# Side-chain changes in a nanobody designed against an FMN-dependent NADH-azoreductase

The starting design is a 118-residue nanobody (VHH) directed at an FMN-dependent NADH-azoreductase from Mycoplasmatota. All structures and outcomes described here are model predictions, not experimental results. Residues are numbered sequentially along each chain, not by an antibody scheme.

Target sequence: MMKKILFLDGSLNSTDQSYSTTTMNYVCQLFDPKEFQVKRVNLNDSKFASNSLNSHTFSTFWKDVESDMWIDELKSTNLLVISLSMTNFGPTSVVKNFIDGIAVANKTFSYKYSNTQDAIGYLTNLNVLVIGSQGADFGKYSWGDHIKWLKETFRFLGAKLIESFDIYGTKVSEVSKMSPSEFVNSKKIEIDSLISKIKKDL

Starting nanobody sequence: QVQLQESGGGLVQAGGSLRLSCAASGSTDIIVETGWYRQAPGKEREFVAAIDTDGDTDYADSVKGRFTISRDNAKNTVYLQMNSLKPEDTAVYYCAVFTPLMGSGLYWGQGTQVTVSS

Here is the predicted structure of the unmutated complex.
Amino acid sequence: MMKKILFLDGSLNSTDQSYSTTTMNYVCQLFDPKEFQVKRVNLNDSKFASNSLNSHTFSTFWKDVESDMWIDELKSTNLLVISLSMTNFGPTSVVKNFIDGIAVANKTFSYKYSNTQDAIGYLTNLNVLVIGSQGADFGKYSWGDHIKWLKETFRFLGAKLIESFDIYGTKVSEVSKMSPSEFVNSKKIEIDSLISKIKKDL
Amino acid sequence: QVQLQESGGGLVQAGGSLRLSCAASGSTDIIVETGWYRQAPGKEREFVAAIDTDGDTDYADSVKGRFTISRDNAKNTVYLQMNSLKPEDTAVYYCAVFTPLMGSGLYWGQGTQVTVSS
Repeated sequence: MMKKILFLDGSLNSTDQSYSTTTMNYVCQLFDPKEFQVKRVNLNDSKFASNSLNSHTFSTFWKDVESDMWIDELKSTNLLVISLSMTNFGPTSVVKNFIDGIAVANKTFSYKYSNTQDAIGYLTNLNVLVIGSQGADFGKYSWGDHIKWLKETFRFLGAKLIESFDIYGTKVSEVSKMSPSEFVNSKKIEIDSLISKIKKDL
Repeated sequence: QVQLQESGGGLVQAGGSLRLSCAASGSTDIIVETGWYRQAPGKEREFVAAIDTDGDTDYADSVKGRFTISRDNAKNTVYLQMNSLKPEDTAVYYCAVFTPLMGSGLYWGQGTQVTVSS
């Protein structure tokens, strides 16, 4: 049975000048389409780029973003690879909108049968790899951890394996002196090892 | 913000009936499902019944056929009709409402006591 891999580009910059996007491109090459069913969507080109959850959209948002279709996609996906850049200390808006679109009570989580305050997550067959980037070094902003936010969100939703490849200091460290292509080349051993580990658990 | 007011509890003999009400006020547009839970002394709170905005219902096995959940949208009120009551139904009954959002948990009422004497 062929495993299904979904790539979601969620970084603010989708060009070859983006460290997270260039890393997504490399990771995508590691999944042979003869061995894996691979699909890739840029969230910046999706309905999540033009639909947000607010008081005016509350009654129509989930239909407008085709929530049921995306939830079915995630439930049939073995690995989600999702990228984002830190944007004003949080996730990019398209990733936040995506989460709002697929985090739906009684479809991807529920409090109904819990005898505690904890929810039960329903995405129990999904594995997740987060490819996250930020300009500053790790820990400069204790309140701003977009990568952790996304990882813990998928843990809440019941994901099995949750890994990340964290790209810090893109504007202030030795990373800033490398092009994104040079950066990815310098990290090939780490990336290849991470992907090999993930593939064993698929 | 959602506020919940429960009513209808009390003392009843085994085999009798009670109807609980849960009136919701405040930001009721965010409610996607309303449920009843109960907690007997020394036990964990357990699910009893729920009804969503489409009218679909769900029941715990222990109450199926005896309890009926229903909704009056005009009053933002959910009812739990409890028939053929047994001493083991004795508990504090809590109304809870579900929103579509993660992290908020449930909005709970303060509870209403149901006591079933043998």

The nanobody sits on a site built mostly from loops. In CDR3, Met102 lies among the target's Ala103, Phe109, Thr153, Phe156 and Leu157, while Pro100 meets target Phe58 and Trp62. CDR1 Ile30 also touches Phe58. Target Tyr111 rests against binder Phe98 and Leu106 and hydrogen-bonds to the backbone of binder Gly103 and Gly105.

Target Lys112 forms salt bridges with binder Glu33 and Asp58 and is flanked by framework Tyr37 and Phe47. Hydrogen bonds join binder Glu33, Asp58 and Glu44 to target Asn106, Tyr113 and Asn115, respectively.

Each variant is compared with its parent, the best design up to that point.

## Phenylalanine in place of Leu101

With phenylalanine in place of Leu101 in CDR3, predicted binding rises. The leucine only grazes target Leu53, Phe109 and Tyr111, whereas the ring settles against Leu53, Phe58 and Trp62. A broad aromatic face probably fills this hydrophobic patch better, even though binder Pro100 loses its contact with Trp62. This variant becomes the parent.

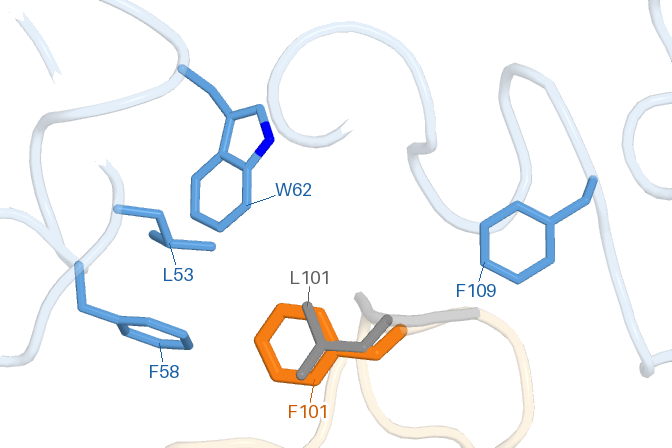
Phenylalanine (orange) in place of Leu101 (gray), with target Leu53, Phe58, Trp62 and Phe109 (blue). Throughout, dashed lines are the polar contacts of just the one model drawn; the description keeps to bonds found in a majority of the models.

## Tyrosines in place of Pro100 and Gly105

Set against the parent, a variant with tyrosines in place of CDR3 Pro100 and Gly105 shows inferior predicted binding. Tyr100 leans on target Phe58, which the proline only brushes, and binder Val32 moves against target Ala105. Tyr105 finds no stable partner, where the glycine lightly touches target Tyr111 and Gln117. Either change could be responsible, and neither is kept.

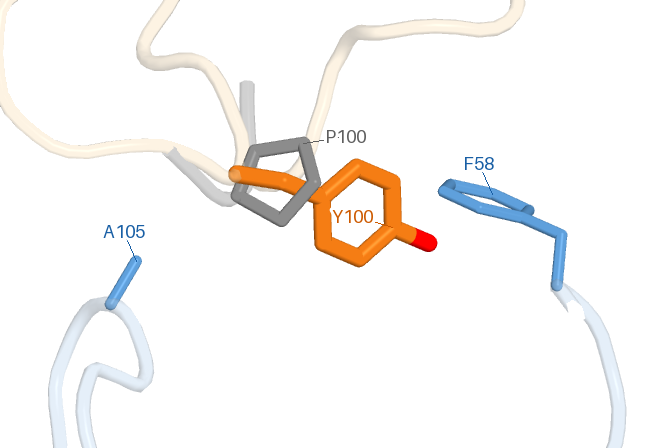
Tyrosine in place of Pro100, with target Phe58 and Ala105.

## Arginine in place of Pro100 and proline in place of Gly105

Arginine in place of Pro100, together with proline in place of Gly105, tends to leave modelled binding alone. Arg100 lies against target Phe58 and Trp62, as suits a long side chain whose flat, charged tip can stack on rings. Pro105 makes no lasting target contact. A gain at one position could mask a loss at the other. The parent is retained.

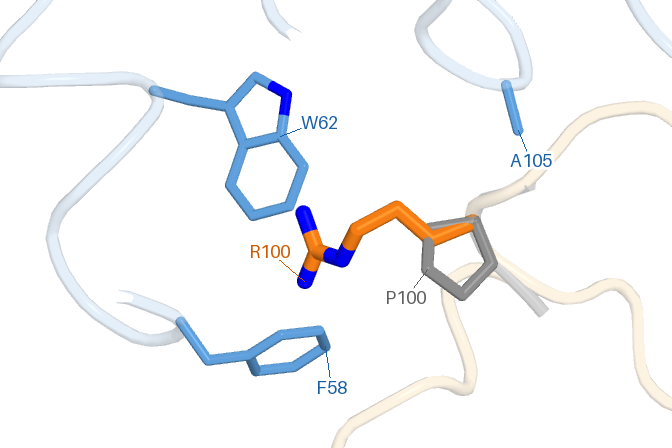
Arginine in place of Pro100, with target Phe58, Trp62 and Ala105.

## Aspartate in place of Glu33

Aspartate in place of Glu33 in CDR1 is predicted to preserve the parent's affinity. The shorter acid keeps the hydrogen bond to target Asn106 but gives up both the salt bridge and the close fit with Lys112. That pairing therefore seems dispensable here. The change is not adopted.

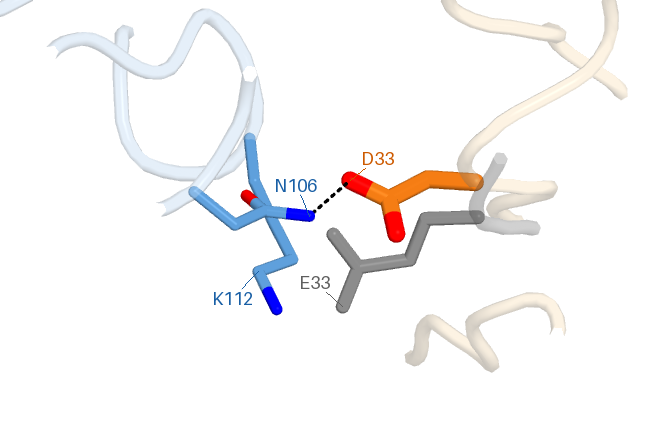
Aspartate in place of Glu33, with target Asn106 and Lys112.

## Glutamate in place of Ala50 and tyrosine in place of Phe98

With glutamate in place of Ala50 in CDR2 and tyrosine in place of Phe98 in CDR3, the nanobody is expected to associate less readily than the parent. Glu50 forms a salt bridge with target Lys112, which the alanine scarcely reaches. Tyr98 trades the phenylalanine's contacts with target Tyr111 and Lys112 for one with Ala105 and a hydrogen bond to Asn106.

Binder Glu33 also loosens against Lys112, as do binder Phe47 and Asp58 against target Tyr113. The new polar bonds apparently fail to repay the lost packing, and both changes are dropped.

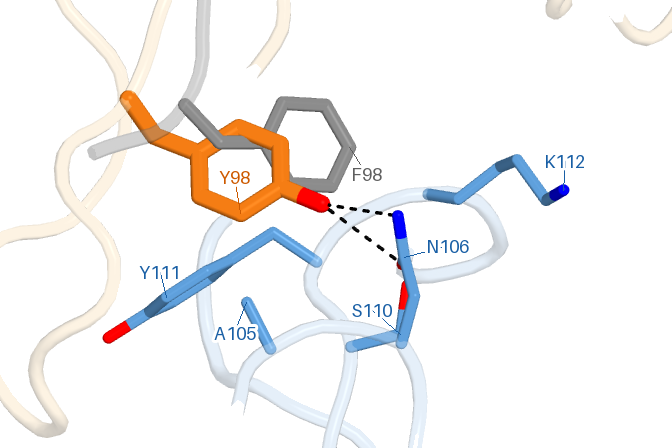
Tyrosine in place of Phe98, with target Ala105, Asn106, Ser110, Tyr111 and Lys112.

## Alanine in place of Gly105

With alanine in place of Gly105, the modelled interface becomes weaker. The glycine's light contacts with target Tyr111 and Gln117 disappear, and the methyl group makes none of its own. A simple need for glycine would not explain why the variant containing Pro105 holds level, unless its Arg100 compensates, so the cause is uncertain. Glycine stays.

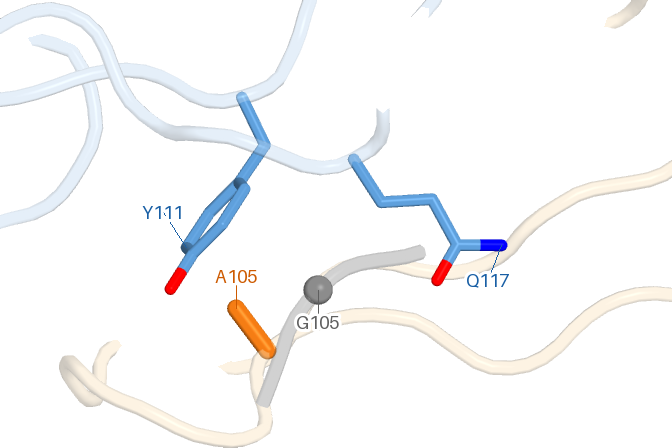
Alanine in place of Gly105, with target Tyr111 and Gln117.

## Valine in place of Met102 and serine in place of Gly103

With valine in place of Met102 and serine in place of Gly103, both in CDR3, predicted binding drops sharply. The complex cannot be placed reliably, so no new contacts can be read. In the parent, the methionine reaches target Ala103, Phe109, Phe156 and Leu157, and the glycine backbone bonds to Tyr111. A short, branched valine may fall short of that pocket, or serine may distort the loop. Neither is kept.

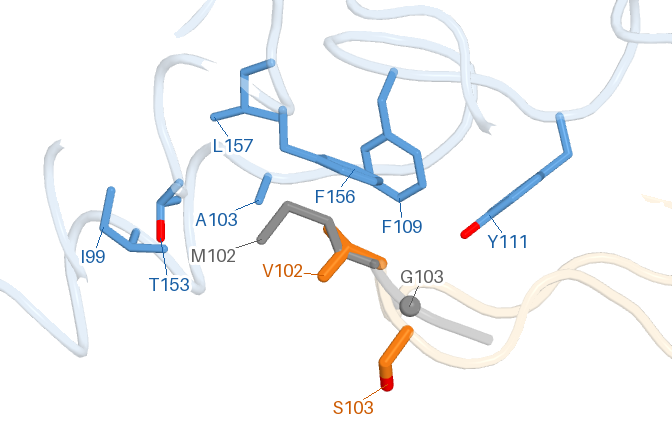
Valine in place of Met102 and serine in place of Gly103, with target Ile99, Ala103, Phe109, Tyr111, Thr153, Phe156 and Leu157.

## Phenylalanine in place of Val32

The variant with phenylalanine in place of Val32 in CDR1 is indistinguishable from the parent in predicted binding. The ring turns a glancing touch on target Ala105 into a firm one, but an alanine probably offers too little surface for this to matter. Valine stays.

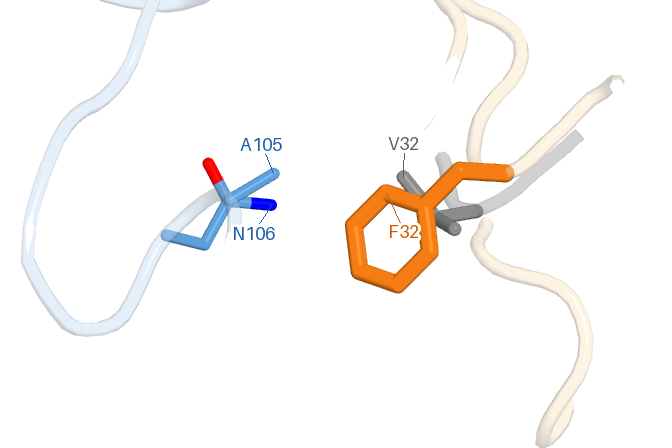
Phenylalanine in place of Val32, with target Ala105 and Asn106.

## Alanine in place of Ser104

Alanine in place of Ser104 in CDR3 tends to leave computed binding unchanged. The serine bonds to target Tyr111 through its backbone, while the alanine only skims that residue. Neither this bond nor the serine hydroxyl appears essential. The parent is retained.

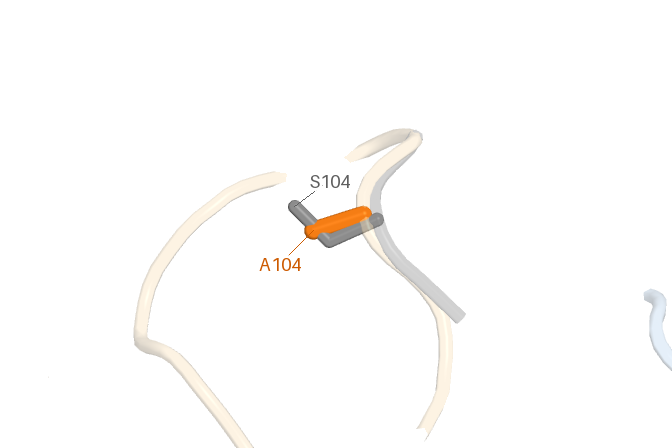
Alanine in place of Ser104, with no target residue near enough to be drawn.

## Histidine in place of Glu33 and valine in place of Met102

Histidine in place of Glu33, combined with valine in place of Met102, is predicted to reduce affinity greatly. No dependable binding arrangement emerges. Histidine removes the negative charge beside target Asn106 and Lys112, and valine shortens the side chain facing the Phe156 pocket. Valine is common to both variants that lose their placement, which casts suspicion on it without isolating it. Both changes are discarded.

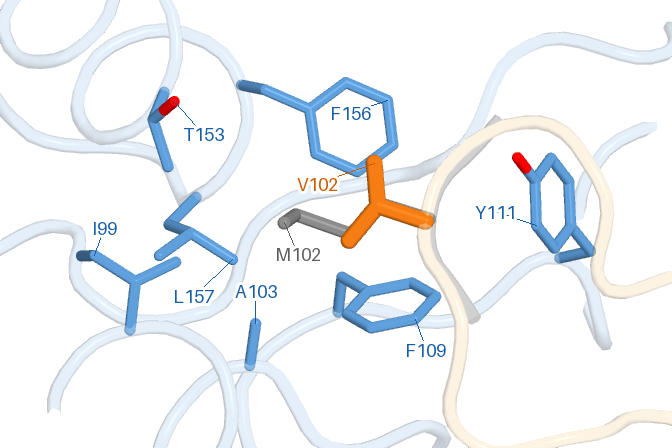
Valine in place of Met102, with target Ile99, Ala103, Phe109, Tyr111, Thr153, Phe156 and Leu157.

## Aspartate in place of Glu33 and leucine in place of Pro100

With aspartate in place of Glu33 and leucine in place of Pro100, the nanobody is expected to associate more readily than the parent. Leu100 sits against target Phe58, which the proline only brushes. Asp33 bonds to target Asn106 and this time keeps the salt bridge with Lys112. Binder Val32 and Phe98 gain contacts with target Ala105 and Asn106, respectively.

Since aspartate alone is neutral, leucine is the likelier contributor, perhaps by extending the hydrophobic contact beside binder Phe101. Both changes pass into the new parent.

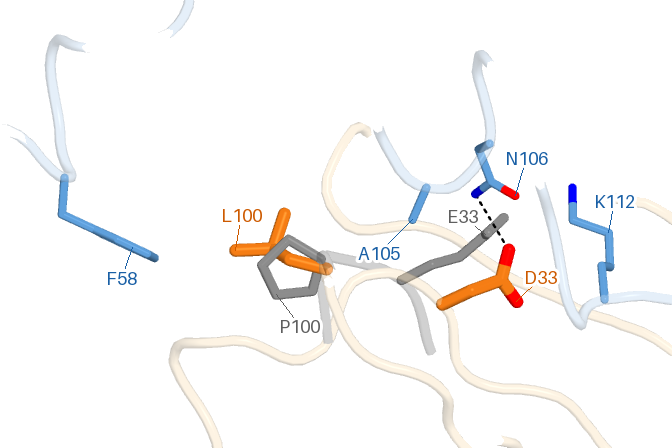
Leucine in place of Pro100 and aspartate in place of Glu33, with target Phe58, Ala105, Asn106 and Lys112.

## Glutamate in place of Phe98 and tyrosine in place of Met102

With glutamate in place of Phe98 and tyrosine in place of Met102, the modelled interface becomes much weaker. Glu98 hydrogen-bonds to target Ser110 and the Tyr111 backbone but lacks the ring's contacts with Asn106 and Lys112. Tyr102 still meets target Ala103, Phe109 and Phe156, but misses Leu157.

Binder Asp33 moves closer to Lys112 as Ala50 leaves it. Binder Phe101 parts from target Leu53, and Gly105 loses its backbone bond to Tyr111. Burying a charge and forcing a rigid ring into the methionine's pocket are both plausible costs. The parent is retained.

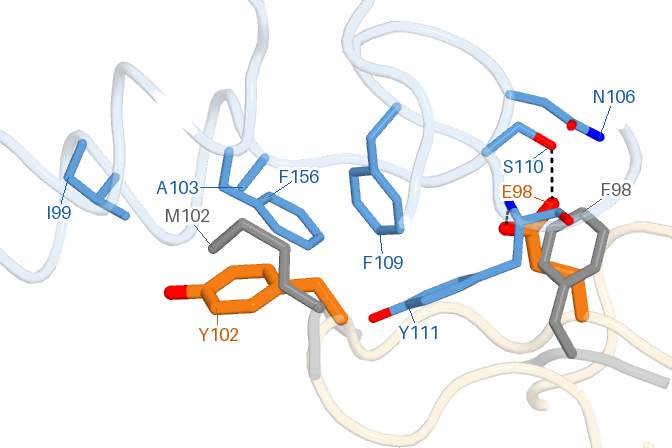
Glutamate in place of Phe98 and tyrosine in place of Met102, with target Ile99, Ala103, Asn106, Phe109, Ser110, Tyr111 and Phe156.

## Arginine in place of Gly103

With arginine in place of Gly103, predicted binding falls steeply. The backbone bond to target Tyr111 survives, and the arginine adds a hydrogen bond to the backbone of target Gln117. However, binder Leu106 loses its own backbone bond to Gln117, and Phe98 leaves target Ala105 and Asn106. A side chain here may shift CDR3 as a whole, which would also fit the poor result of the variant containing Ser103. Glycine stays.

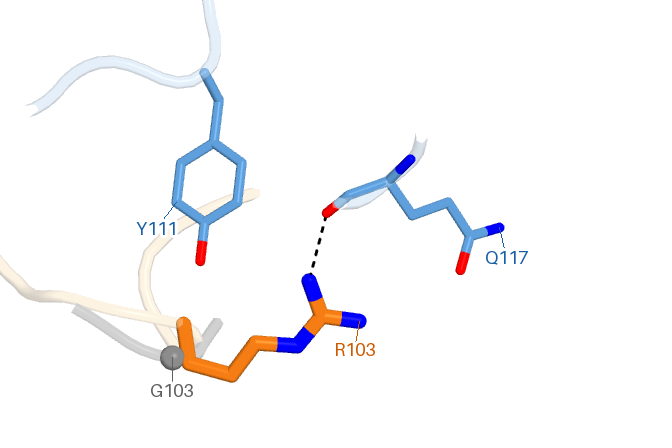
Arginine in place of Gly103, with target Tyr111 and Gln117.

## Glutamate in place of Asp33

Set against the parent, the variant with glutamate in place of Asp33 shows equivalent predicted binding. Both acids bond to target Asn106 and pair with Lys112, and glutamate also lies along the lysine. The two appear interchangeable, which points to Leu100 as the source of the earlier joint gain. Aspartate is retained.

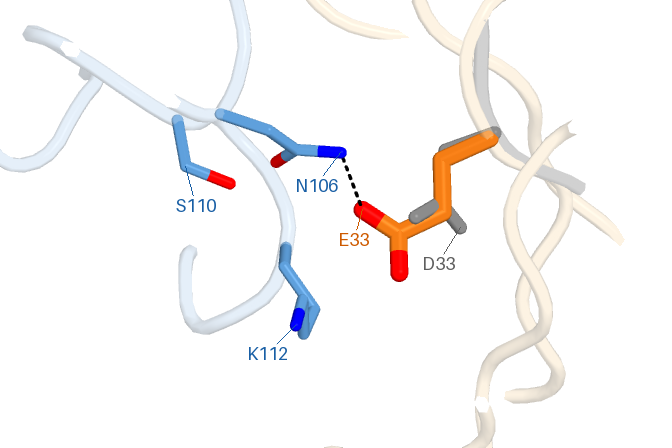
Glutamate in place of Asp33, with target Asn106, Ser110 and Lys112.

## Phenylalanine in place of Ile30

Phenylalanine in place of Ile30 in CDR1 tends to improve modelled binding. In the parent, the isoleucine no longer holds any stable target contact, whereas the ring reaches target Phe58. Binder Leu100 also gains a backbone-to-backbone hydrogen bond with target Ala105, while Val32 slips away from that residue. Aromatic contact with Phe58 plausibly steadies this edge of the interface. This variant becomes the parent.

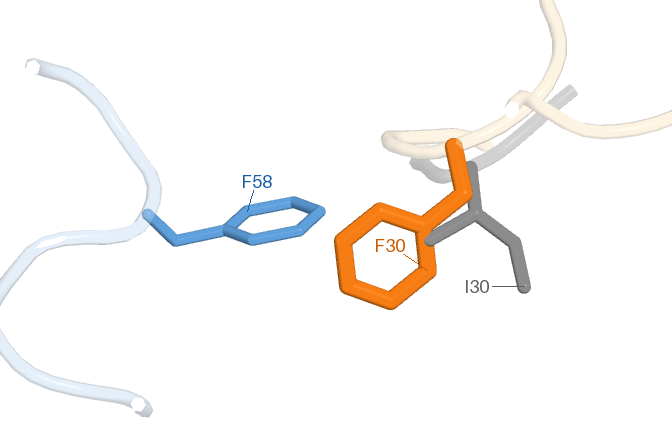
Phenylalanine in place of Ile30, with target Phe58.

## Isoleucine in place of Thr28

Isoleucine in place of Thr28 in CDR1 is predicted to preserve affinity. Neither residue engages the target consistently, so the added hydrophobic surface presumably has nothing to meet. Threonine stays.

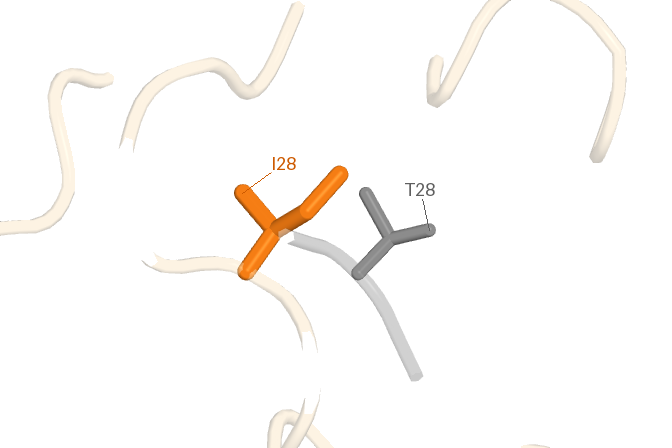
Isoleucine in place of Thr28, with no target residue near enough to be drawn.

## Arginine in place of Thr53 and isoleucine in place of Phe98

With arginine in place of Thr53 in CDR2 and isoleucine in place of Phe98, the nanobody is expected to associate less readily than the parent. Neither residue at position 53 makes lasting contact. Ile98 keeps target Tyr111 and Lys112 but loses Ala105 and Asn106, while binder Tyr37 closes on Lys112. The smaller reach of isoleucine is the more visible explanation, although it is not isolated. Neither change is kept.

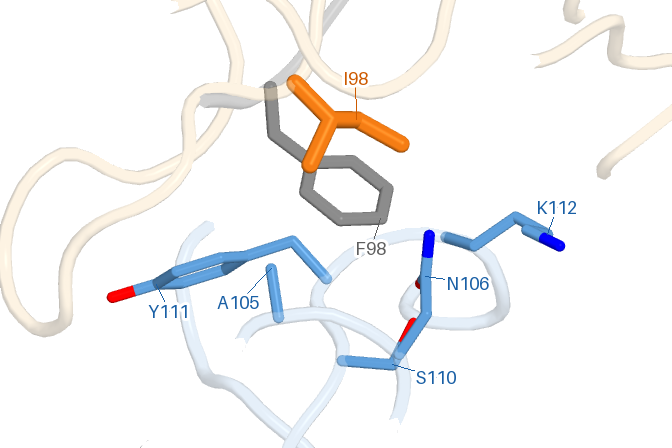
Isoleucine in place of Phe98, with target Ala105, Asn106, Ser110, Tyr111 and Lys112.

## The resulting design and what the target favors

The best design carries phenylalanine in place of Ile30, aspartate in place of Glu33, leucine in place of Pro100 and phenylalanine in place of Leu101. It is predicted to bind far better than the starting design, with moderate confidence in the modelled interface.

Final nanobody sequence: QVQLQESGGGLVQAGGSLRLSCAASGSTDFIVDTGWYRQAPGKEREFVAAIDTDGDTDYADSVKGRFTISRDNAKNTVYLQMNSLKPEDTAVYYCAVFTLFMGSGLYWGQGTQVTVSS

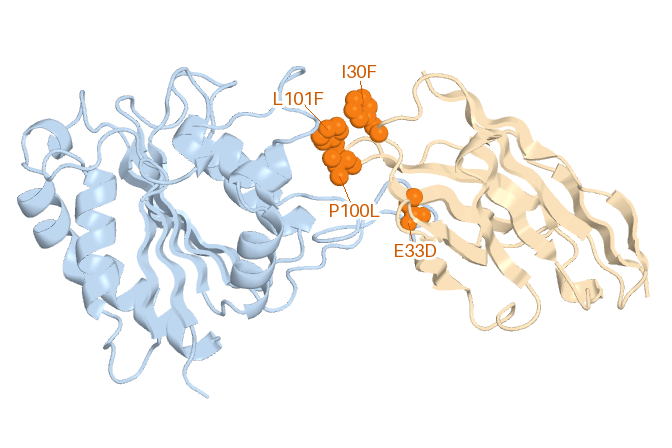
The whole final complex, with the target in pale blue, the binder in pale orange and side chains that differ from the start as orange spheres.

The predictions favor hydrophobic coverage of target Leu53, Phe58 and Trp62. In the final complex, binder Phe30 meets Phe58, Leu100 meets Trp62, and Phe101 spans Leu53 and Trp62. They also favor keeping the long, flexible Met102 in the pocket of target Ala103, Phe109, Phe156 and Leu157, and binder Phe98 across target Ala105, Asn106, Tyr111 and Lys112. Every variant replacing either residue fares worse, though always with a second change present.

Beside target Tyr111, the predictions favor glycine at binder position 103 and, less firmly, 105, both bonding through the backbone. Either acid serves at binder position 33, facing target Asn106. Binder Tyr37, Glu44, Arg45, Phe47 and Asp58 hold the target loop from Lys112 to Asn115, but are never varied.

Changes at binder positions 28, 32 and 104 bring no predicted gain. The main thing to avoid is trading existing packing for new polar bonds, since variants that add a salt bridge or hydrogen bond while unseating Phe98 are consistently predicted to bind less well.